# Side-chain swaps in a minibinder against an RCK C-terminal domain

The surface covered by the binder is a patch of β-strands and adjoining loops on an RCK C-terminal domain-containing protein from Thermaceae. It mixes aliphatic and aromatic side chains with charged groups and exposed backbone. The binder is a 64-residue helical minibinder.

Target sequence: MKVEEVVLPGVGRKYTITVKSGDRIVIVVHSSGKRELQYFEAGEEDEPTVALDLTDEEARELGAILAGVLFHPEAVGDTRSKLGAKVIEWVKVLPGSKLAGKRVGDLALPPGAHLLAVDRPGAPLIPHPGPDVVLEVGDTLVVAGSREAVEALKGSF

Starting binder sequence: SEEEEEEEEVKEMMEEIAEEFGIDVDYVKKLYDYFKELLEKDGFTPFEVLSIIRQILRRYLRNN

Predicted structure:
């Protein structure tokens, strides 16, 4: 699988995913959280076979189903309530973020939210980061837990 | 026992993850032990923890 990423100034980021068949999936992640998703059959350059828009929430639910995280066969009949129980999210420390310069031990983690790792560019992954780890611009926080707890944690940033 | 069966399945999945990403299975086990401790209290199953590890590694290794 090949993935290409392009910044779209004023819009967001565009990902072009080429799978083994040669088909392409194009995803535009808007700064608003909206996703535009297009599917192109191999050899088709200009006209997608499928085009649809997803809200931020819909995209996160679809991603969980695709990844198989938190999906169980017995959940198929009532997928919405069970898919919303557990989430994993990647949160980037942006310039000007309240996270920049904070110690992991000073994060106010709601009950049911966990910081699993810090992914720092050019460095080994920092799983289960200690309380003295200082967050830096460019870090990606891997957080997991209940949807409510993870959203509360993200909202406190 | 049921616990022994689960542990064997977990061990097999760790080996599969290590092979998939070309990394040491001991590193996968280290991640599993850490994340299990954090997530077990919230009802994450061993298979859910391993799925999380696979997603983290897939993203981490592609970006590095």
């Amino acid at each position: 699988m090949k993935v290409e990423e392009v910044v779209l100034p004023g819009v967001g980021r565009k990902y072009t995913i080429t799978v083994k068949s040669g088909d392409r999936i194009v995803i535009v992640v808007h700064s608003s959280g909206k996703r535009e998703l297009q599917y192109f059959e191999a050899g088709e350059e200009d006209e997608p076979t499928v085009a649809l828009d997803l809200t931020d929430e819909e995209a996160r639910e679809l991603g969980a189903i695709l990844a198989g995280v938190l999906f169980h066969p017995e959940a198929v009949g009532d997928t919405r309530s069970k898919l919303g129980a557990k989430v994993i999210e990647w949160v980037k420390v942006l310039p000007g973020s309240k996270l920049a310069g904070k110690r992991v031990g000073d994060l106010a983690l709601p009950p049911g939210a966990h910081l699993l790792a810090v992914d720092r560019p050019g460095a080994p992954l920092i799983p289960h980061p200690g309380p003295d780890v200082v967050l830096e611009v460019g870090d990606t926080l891997v957080v997991a837990g209940s949807r409510e707890a993870v959203e509360a944690l993200k909202g406190s940033f | 026992s049921e616990e022994e069966e689960e542990e064997e399945e977990v061990k097999e999945m760790m080996e599969e993850i290590a092979e998939e990403f070309g990394i040491d299975v001991d590193y996968v086990k280290k991640l599993y032990d850490y994340f299990k401790e954090l997530l077990e209290k919230d009802g994450f199953t061993p298979f859910e923890v391993l799925s999380i590890i696979r997603q983290i590694l897939r993203r981490y290794l592609r970006n590095n």

All structures and outcomes here are computed, not measured in an assay. Each design applies one or more swaps to the working design, the best binder up to that point, and is compared with it.

## 1. Y27W and E48S

Binder Tyr27, in helix 2, only grazes target Leu125, while binder Glu48, in helix 3, forms a salt bridge with target Lys86. The prediction places Y27W with E48S below the working design, which is retained.

No reliable pose emerges. Serine cannot pair charges with the lysine, which is a plausible cost, but the bulkier tryptophan may also contribute.

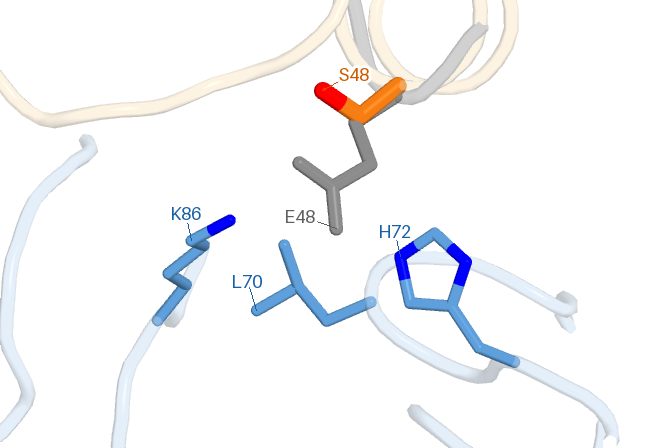
E48S is overlaid on the earlier pose near target Leu70, His72 and Lys86, with the old side chain gray, the new one orange and target residues blue. Dashes in these pictures mark polar contacts in a single prediction; a bond that most other predictions lack is treated as absent in the text.

## 2. L38F

Binder Leu38, in helix 2, makes a backbone hydrogen bond with target His114. Under L38F, the interface is predicted to weaken, and the swap is dropped.

Phe38 lies against target His114 and Leu116, without the hydrogen bond. The rigid ring may fit this spot less well than the smaller, branched leucine.

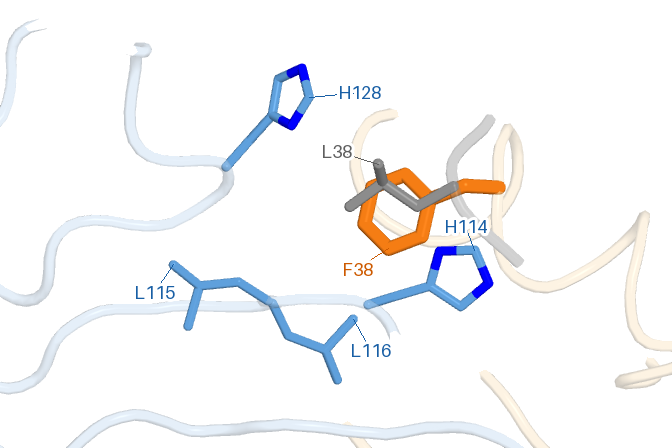
L38F is shown with target His114, Leu115, Leu116 and His128.

## 3. Y27F

This swap removes the hydroxyl from binder Tyr27, which has only a marginal contact with target Leu125. The Y27F variant is expected to bind less well and is set aside.

Phe27 has no consistent target contact. The pose shifts, and binder Gln55 reaches target Leu70. These contacts do not explain the loss.

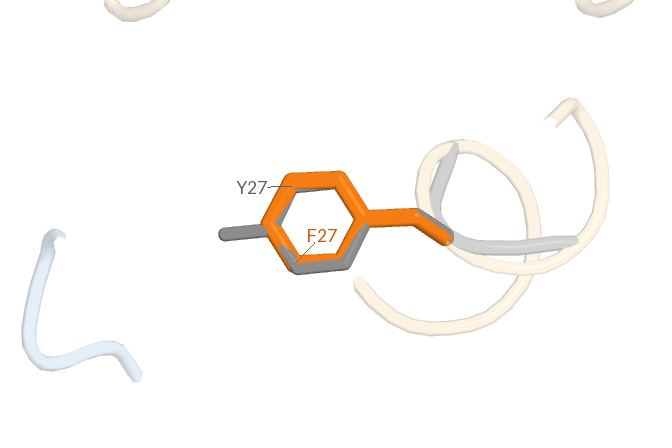
Y27F is shown with the old binder overlaid on the new pose and no target residue close enough to draw.

## 4. Y34K

Binder Tyr34, in helix 2, rests against target His128. Relative to the working design, Y34K gives stronger predicted binding and is carried forward.

Lys34 touches the same histidine, so an aromatic ring appears unnecessary here. A flexible polar side chain may suit this loop better, although no new contact accounts for the gain.

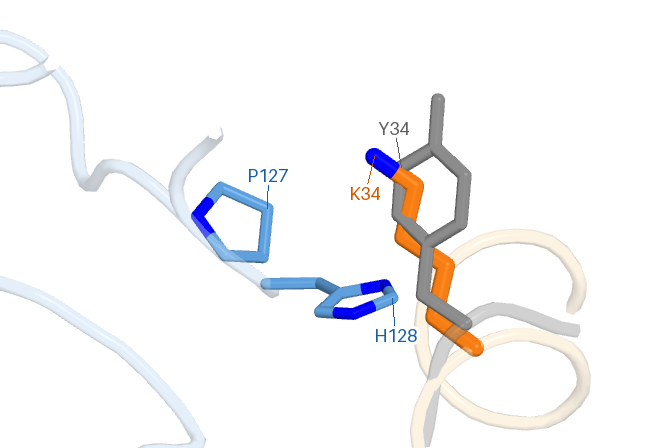
Y34K is shown with target Pro127 and His128.

## 5. L39F and D42N

In helix 2, binder Leu39 sits against target His114 and Leu116, and binder Asp42 hydrogen-bonds to the same histidine. The calculation puts L39F with D42N far below the working design, so neither swap is kept.

The variant has no dependable pose. Phenylalanine may crowd the leucine's site, and neutral asparagine may be a poorer partner for histidine than a carboxylate. The two effects cannot be separated.

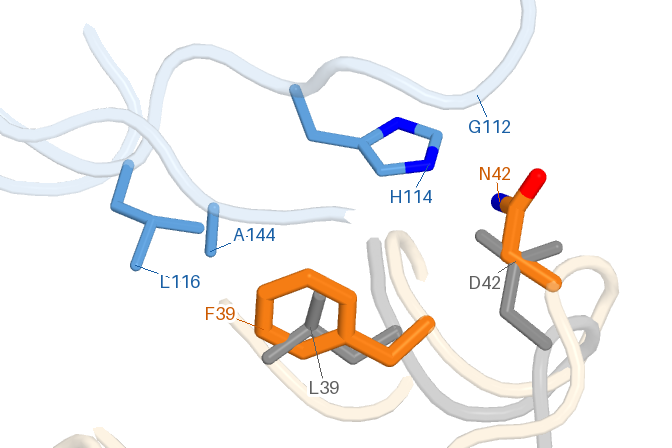
D42N and L39F are shown with target Gly112, His114, Leu116 and Ala144.

## 6. L38T, F44S and I52F

In the working design, binder Leu38 contacts target Leu116 and His128. Binder Phe44, in the loop between helices 2 and 3, covers target Leu70, Lys86 and Gly145, and binder Ile52, in helix 3, meets target Leu70 and Ile88. With L38T, F44S and I52F, the modelled interface becomes much weaker, and all three are discarded.

The binder cannot be placed with confidence. Two hydrophobic side chains become small and polar while a third grows, probably disrupting the fit at several points.

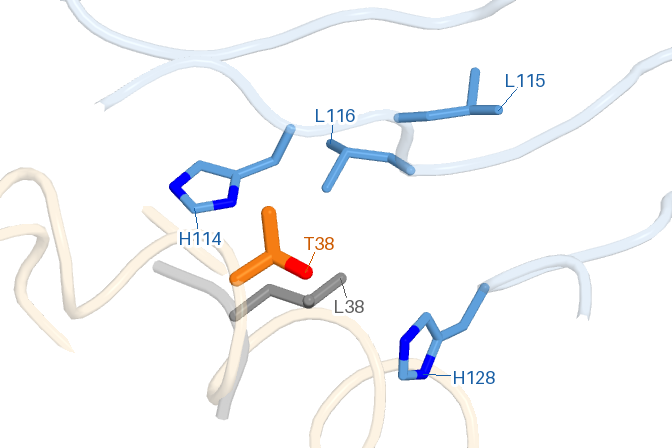
L38T is overlaid on the earlier pose beside target His114, Leu115, Leu116 and His128.

## 7. L31F and Y60F

Binder Leu31, in helix 2, touches target Pro127. Binder Tyr60, in helix 3, lies on target Leu125 and hydrogen-bonds to its backbone. The variant with L31F and Y60F is predicted to bind far worse and is dropped.

Phe31 still touches Pro127, and Phe60 contacts target Pro124 and Leu125 but makes no hydrogen bond. Binder Asn63 gains one to target Asp119, while binder Phe35 loses target Pro127 and binder Ile56 loses target Ile88. Position 60 may need a polar group, though extra bulk at 31 could also disturb the packing.

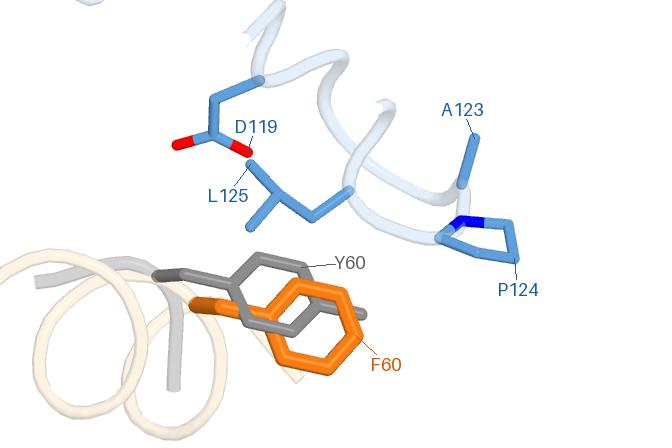
Y60F is shown with target Asp119, Ala123, Pro124 and Leu125.

## 8. R59H

Binder Arg59, in helix 3, lies against target Trp90. Compared with the working design, R59H is about equivalent in predicted binding and is not adopted.

His59 keeps the contact and adds a hydrogen bond to Trp90, and binder Ile56 reaches target Leu116. Arginine's charge thus seems dispensable, and the added contacts bring no clear benefit.

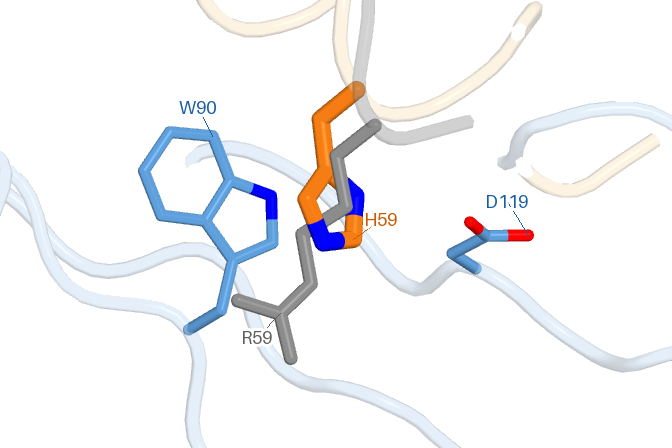
R59H is shown with target Trp90 and Asp119.

## 9. K34N and L39Y

Binder Lys34 contacts target His128, and binder Leu39 contacts target His114 and Leu116. K34N with L39Y ranks far below the working design in predicted binding, and both are rejected.

No trustworthy pose is found. As in design 5, an aromatic ring at 39 accompanies a large loss, which suggests limited room there. Neither design tests that swap alone.

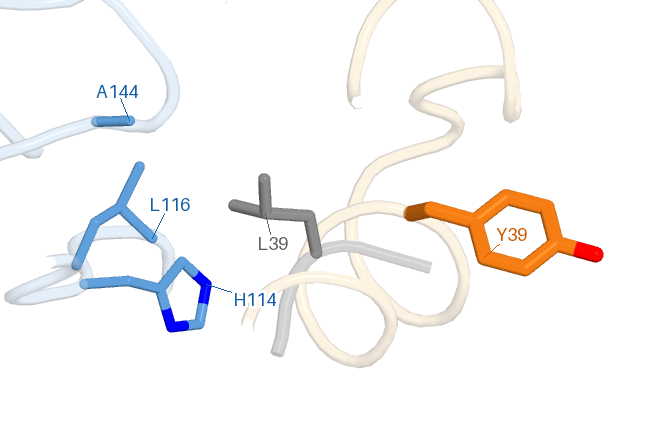
L39Y is overlaid on the earlier pose beside target His114, Leu116 and Ala144.

## 10. R59W and L61R

Binder Arg59 rests on target Trp90, whereas binder Leu61, also in helix 3, makes no lasting target contact. Under R59W and L61R, the interface is expected to weaken, so the working design stands.

Trp59 spans target Trp90, Asp119 and Thr140, and Arg61 stays off the interface. The pose shifts: binder Ile56 gains target Leu116, but binder Tyr60 loses its hydrogen bond to the backbone of target Leu125. The large indole may displace the helix, or Arg61 may perturb the binder itself.

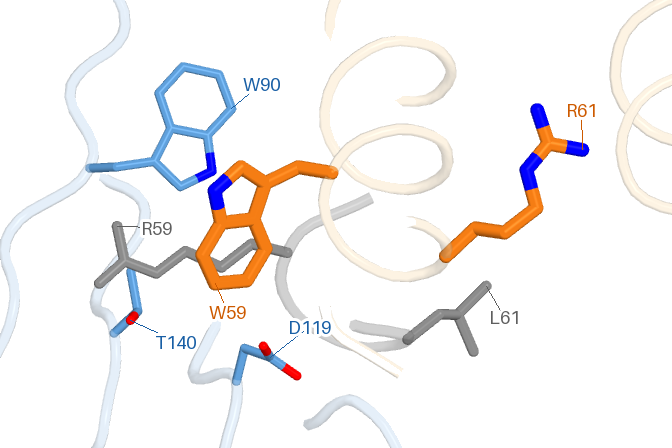
R59W and L61R are shown with target Trp90, Asp119 and Thr140.

## 11. D42E and Y60H

Binder Asp42 hydrogen-bonds to target His114, and binder Tyr60 touches target Leu125 and hydrogen-bonds to its backbone. The variant with D42E and Y60H is predicted to bind better and becomes the working design.

Glu42 keeps the bond to His114 and also lies against that residue and target Gly112. His60 hydrogen-bonds to target Asp119 instead of the backbone, and contacts Asp119, Pro124 and Leu125. In the shifted pose, binder Leu38 gains packing on target His114 and binder Leu39 on target Ala144, while binder Glu48 loses packing on target Lys86. The longer acid and the polar ring may each reach their partners better, but the gain belongs to the pair.

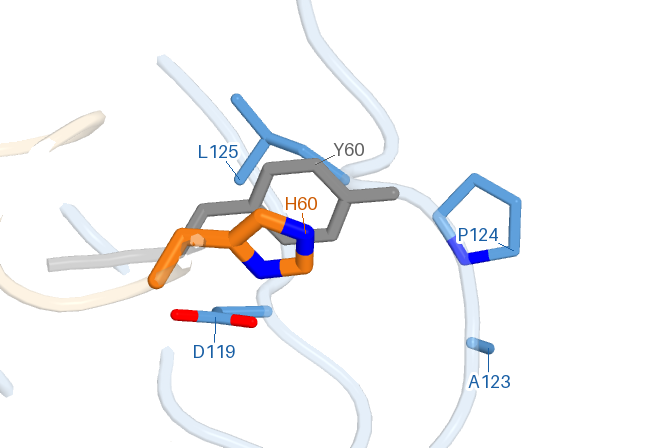
Y60H is shown with target Asp119, Ala123, Pro124 and Leu125.

## 12. L38A and E48K

Binder Leu38 now contacts target His114 and His128, with a backbone hydrogen bond to the former. Binder Glu48 touches target Val69 and forms the salt bridge with target Lys86. Against the working design, L38A with E48K is much weaker in the prediction and is not kept.

Ala38 retains both interactions with His114 but loses His128, and Lys48 has no stable target contact. The pose moves, and binder Gly43 loses its backbone hydrogen bond to Lys86. Repulsion between the two lysines is a likely cause, possibly compounded by thinner packing at 38.

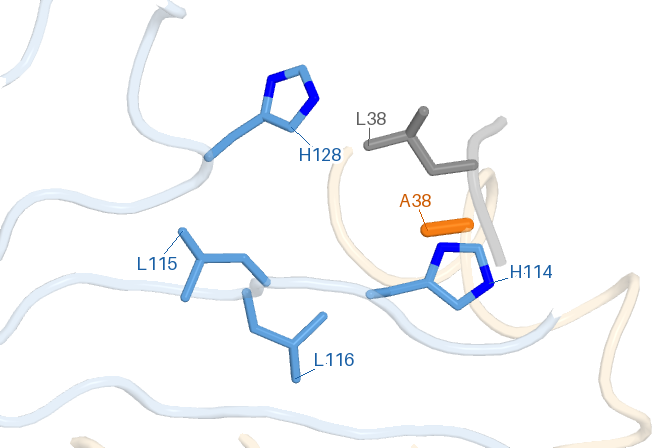
L38A is shown with target His114, Leu115, Leu116 and His128.

## 13. L38Y, F44K and R59E

Binder Leu38 engages target His114 and His128, binder Phe44 covers target Lys86 and Gly145, and binder Arg59 lies on target Trp90. The prediction places L38Y, F44K and R59E together far below the working design, and none is carried forward.

No pose is well defined. Each swap has a possible cost: a ring at 38, as in design 2, a positive charge beside target Lys86, and a negative charge near target Asp119.

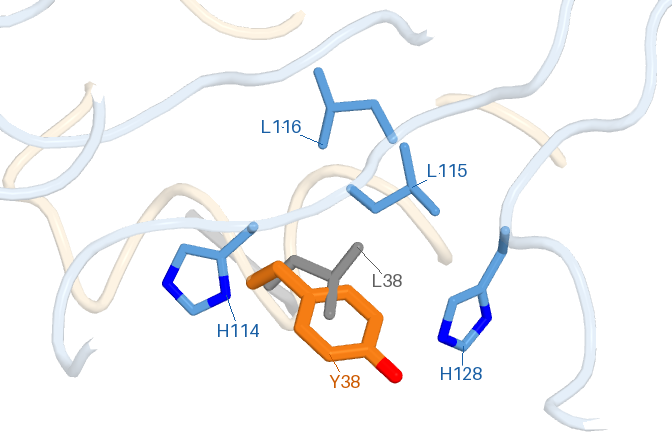
L38Y is overlaid on the earlier pose beside target His114, Leu115, Leu116 and His128.

## 14. M13I and K34D

Binder Met13, in helix 1, has no persistent target contact, and binder Lys34 touches target His128. Under M13I and K34D, the modelled interface strengthens, and both enter the working design.

Ile13 remains off the interface, and Asp34 still touches His128, so the contacts leave the gain unexplained. A carboxylate can complement histidine, but lysine also improves on tyrosine here, which argues against a simple charge rule. Ile13 may contribute through the binder's own fold.

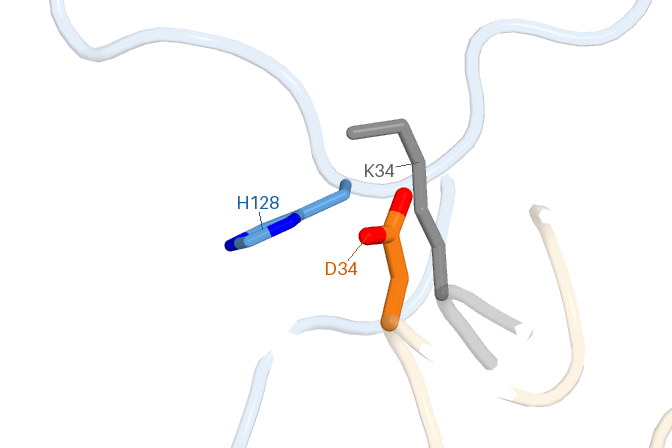
K34D is shown with target His128.

## 15. E42Y and I52L

Binder Glu42 lies against target Gly112 and His114 and hydrogen-bonds to the histidine, while binder Ile52 meets target Ile88. The variant with E42Y and I52L is expected to bind far worse and is discarded.

Tyr42 reproduces the glutamate's contacts, and Leu52 adds target Leu116. However, the pose shifts. Binder Leu38 gains Leu116 but loses its backbone hydrogen bond to His114, and binder Leu39 leaves target His114 and Ala144. Either swap may unseat helix 2 while preserving its own local contacts.

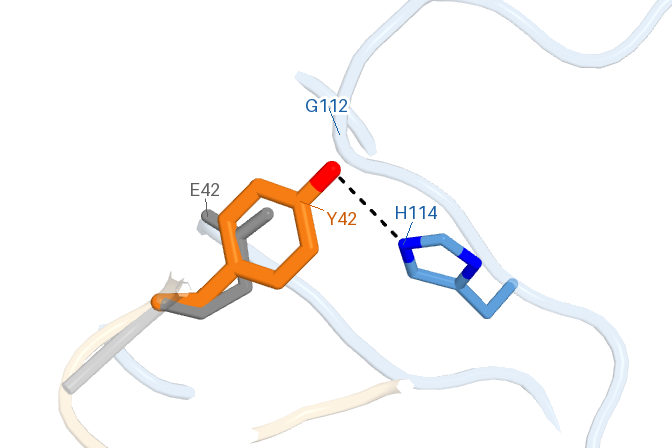
E42Y is shown with target Gly112 and His114, with the old binder overlaid on the new pose.

## 16. K11P, L31M and R59Y

Binder Lys11, in helix 1, makes no regular target contact. Binder Leu31 touches target Pro127, and binder Arg59 touches target Trp90. Relative to the working design, K11P with L31M and R59Y gives stronger predicted binding, and all three are adopted.

Pro11 stays off the interface, Met31 keeps Pro127, and Tyr59 spans target Trp90, Asp119 and Thr140. As the pose shifts, binder Asp34 gains a hydrogen bond to target His128, binder Glu48 reaches target Leu70, and binder Ile56 reaches target Leu116. Tryptophan touches the same three residues in design 10, so coverage alone is an insufficient explanation. The smaller tyrosine ring or the flexible methionine may allow better seating, but no swap is isolated.

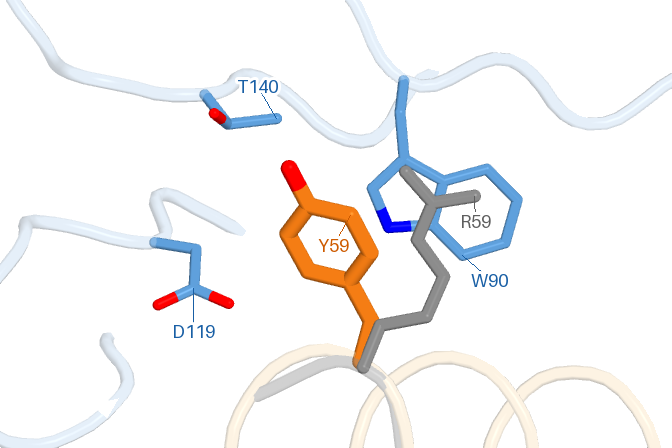
R59Y is shown with target Trp90, Asp119 and Thr140, with the old binder overlaid on the new pose.

## 17. E48D

Binder Glu48 touches target Leu70 and forms the salt bridge with target Lys86. The calculation puts E48D roughly level with the working design, which keeps its glutamate.

Asp48 preserves the salt bridge but no longer touches Leu70. Together with designs 1 and 12, this suggests that negative charge matters more here than length.

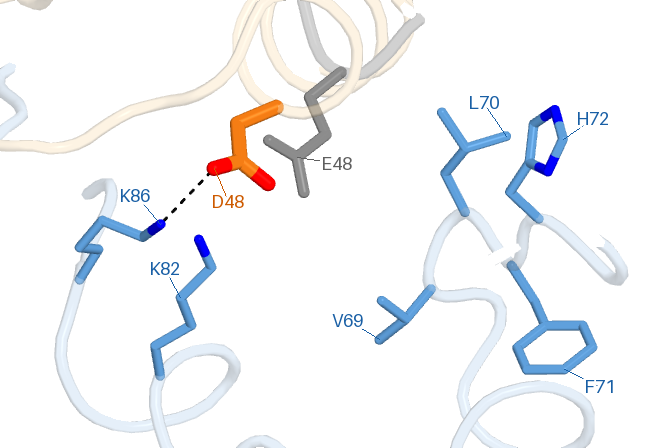
E48D is shown with target Val69, Leu70, Phe71, His72, Lys82 and Lys86.

## The final design and what the target favors

Design 16 is the best overall, with a confidently modelled interface and far better predicted binding than the start. It differs from the starting binder by K11P, M13I, L31M, Y34D, D42E, R59Y and Y60H.

Final binder sequence: SEEEEEEEEVPEIMEEIAEEFGIDVDYVKKMYDDFKELLEKEGFTPFEVLSIIRQILRYHLRNN

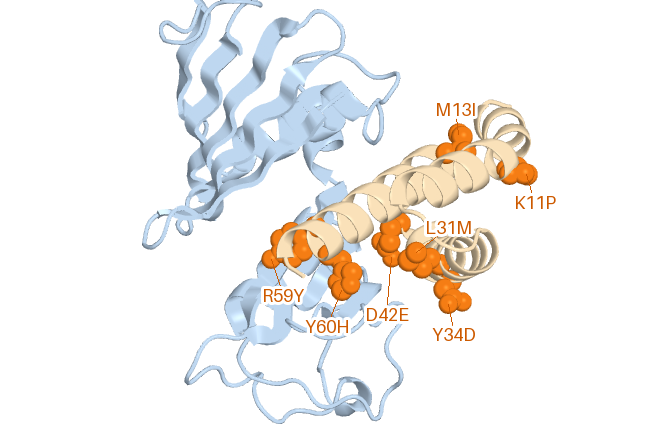
The final complex is shown with the target pale blue, the binder pale orange and the side chains that differ from the start as orange spheres.

The predictions favor a hydrophobic center of closely fitted side chains. Binder Phe35, Leu38 and Leu39 cover target His114, Leu116 and Ala144, while binder Ile52 and Ile56 meet target Ile88, Leu116, Leu125 and Val142. In the binder's loop, Phe44 covers target Lys86 and Gly145, and Gly43 bonds to Lys86 through its backbone.

Around this center, they favor acids at binder positions 34, 42 and 48, facing target His128, His114 and Lys86, respectively. Lysine also serves at 34, and either acid serves at 48. Binder Tyr27 and Met31 lie on target Pro127, binder Gln55 and Tyr59 lie on target Trp90, and binder His60 supplies a polar ring for target Asp119. Several of these preferences rest on combined swaps.

The predictions disfavor phenylalanine at binder positions 27 and 38, each tested alone. With less certainty, they argue against other replacements of Leu38, rings at 39 or 42, changes to Phe44 or Ile52, loss of the negative charge at 48, and a purely nonpolar ring at 60.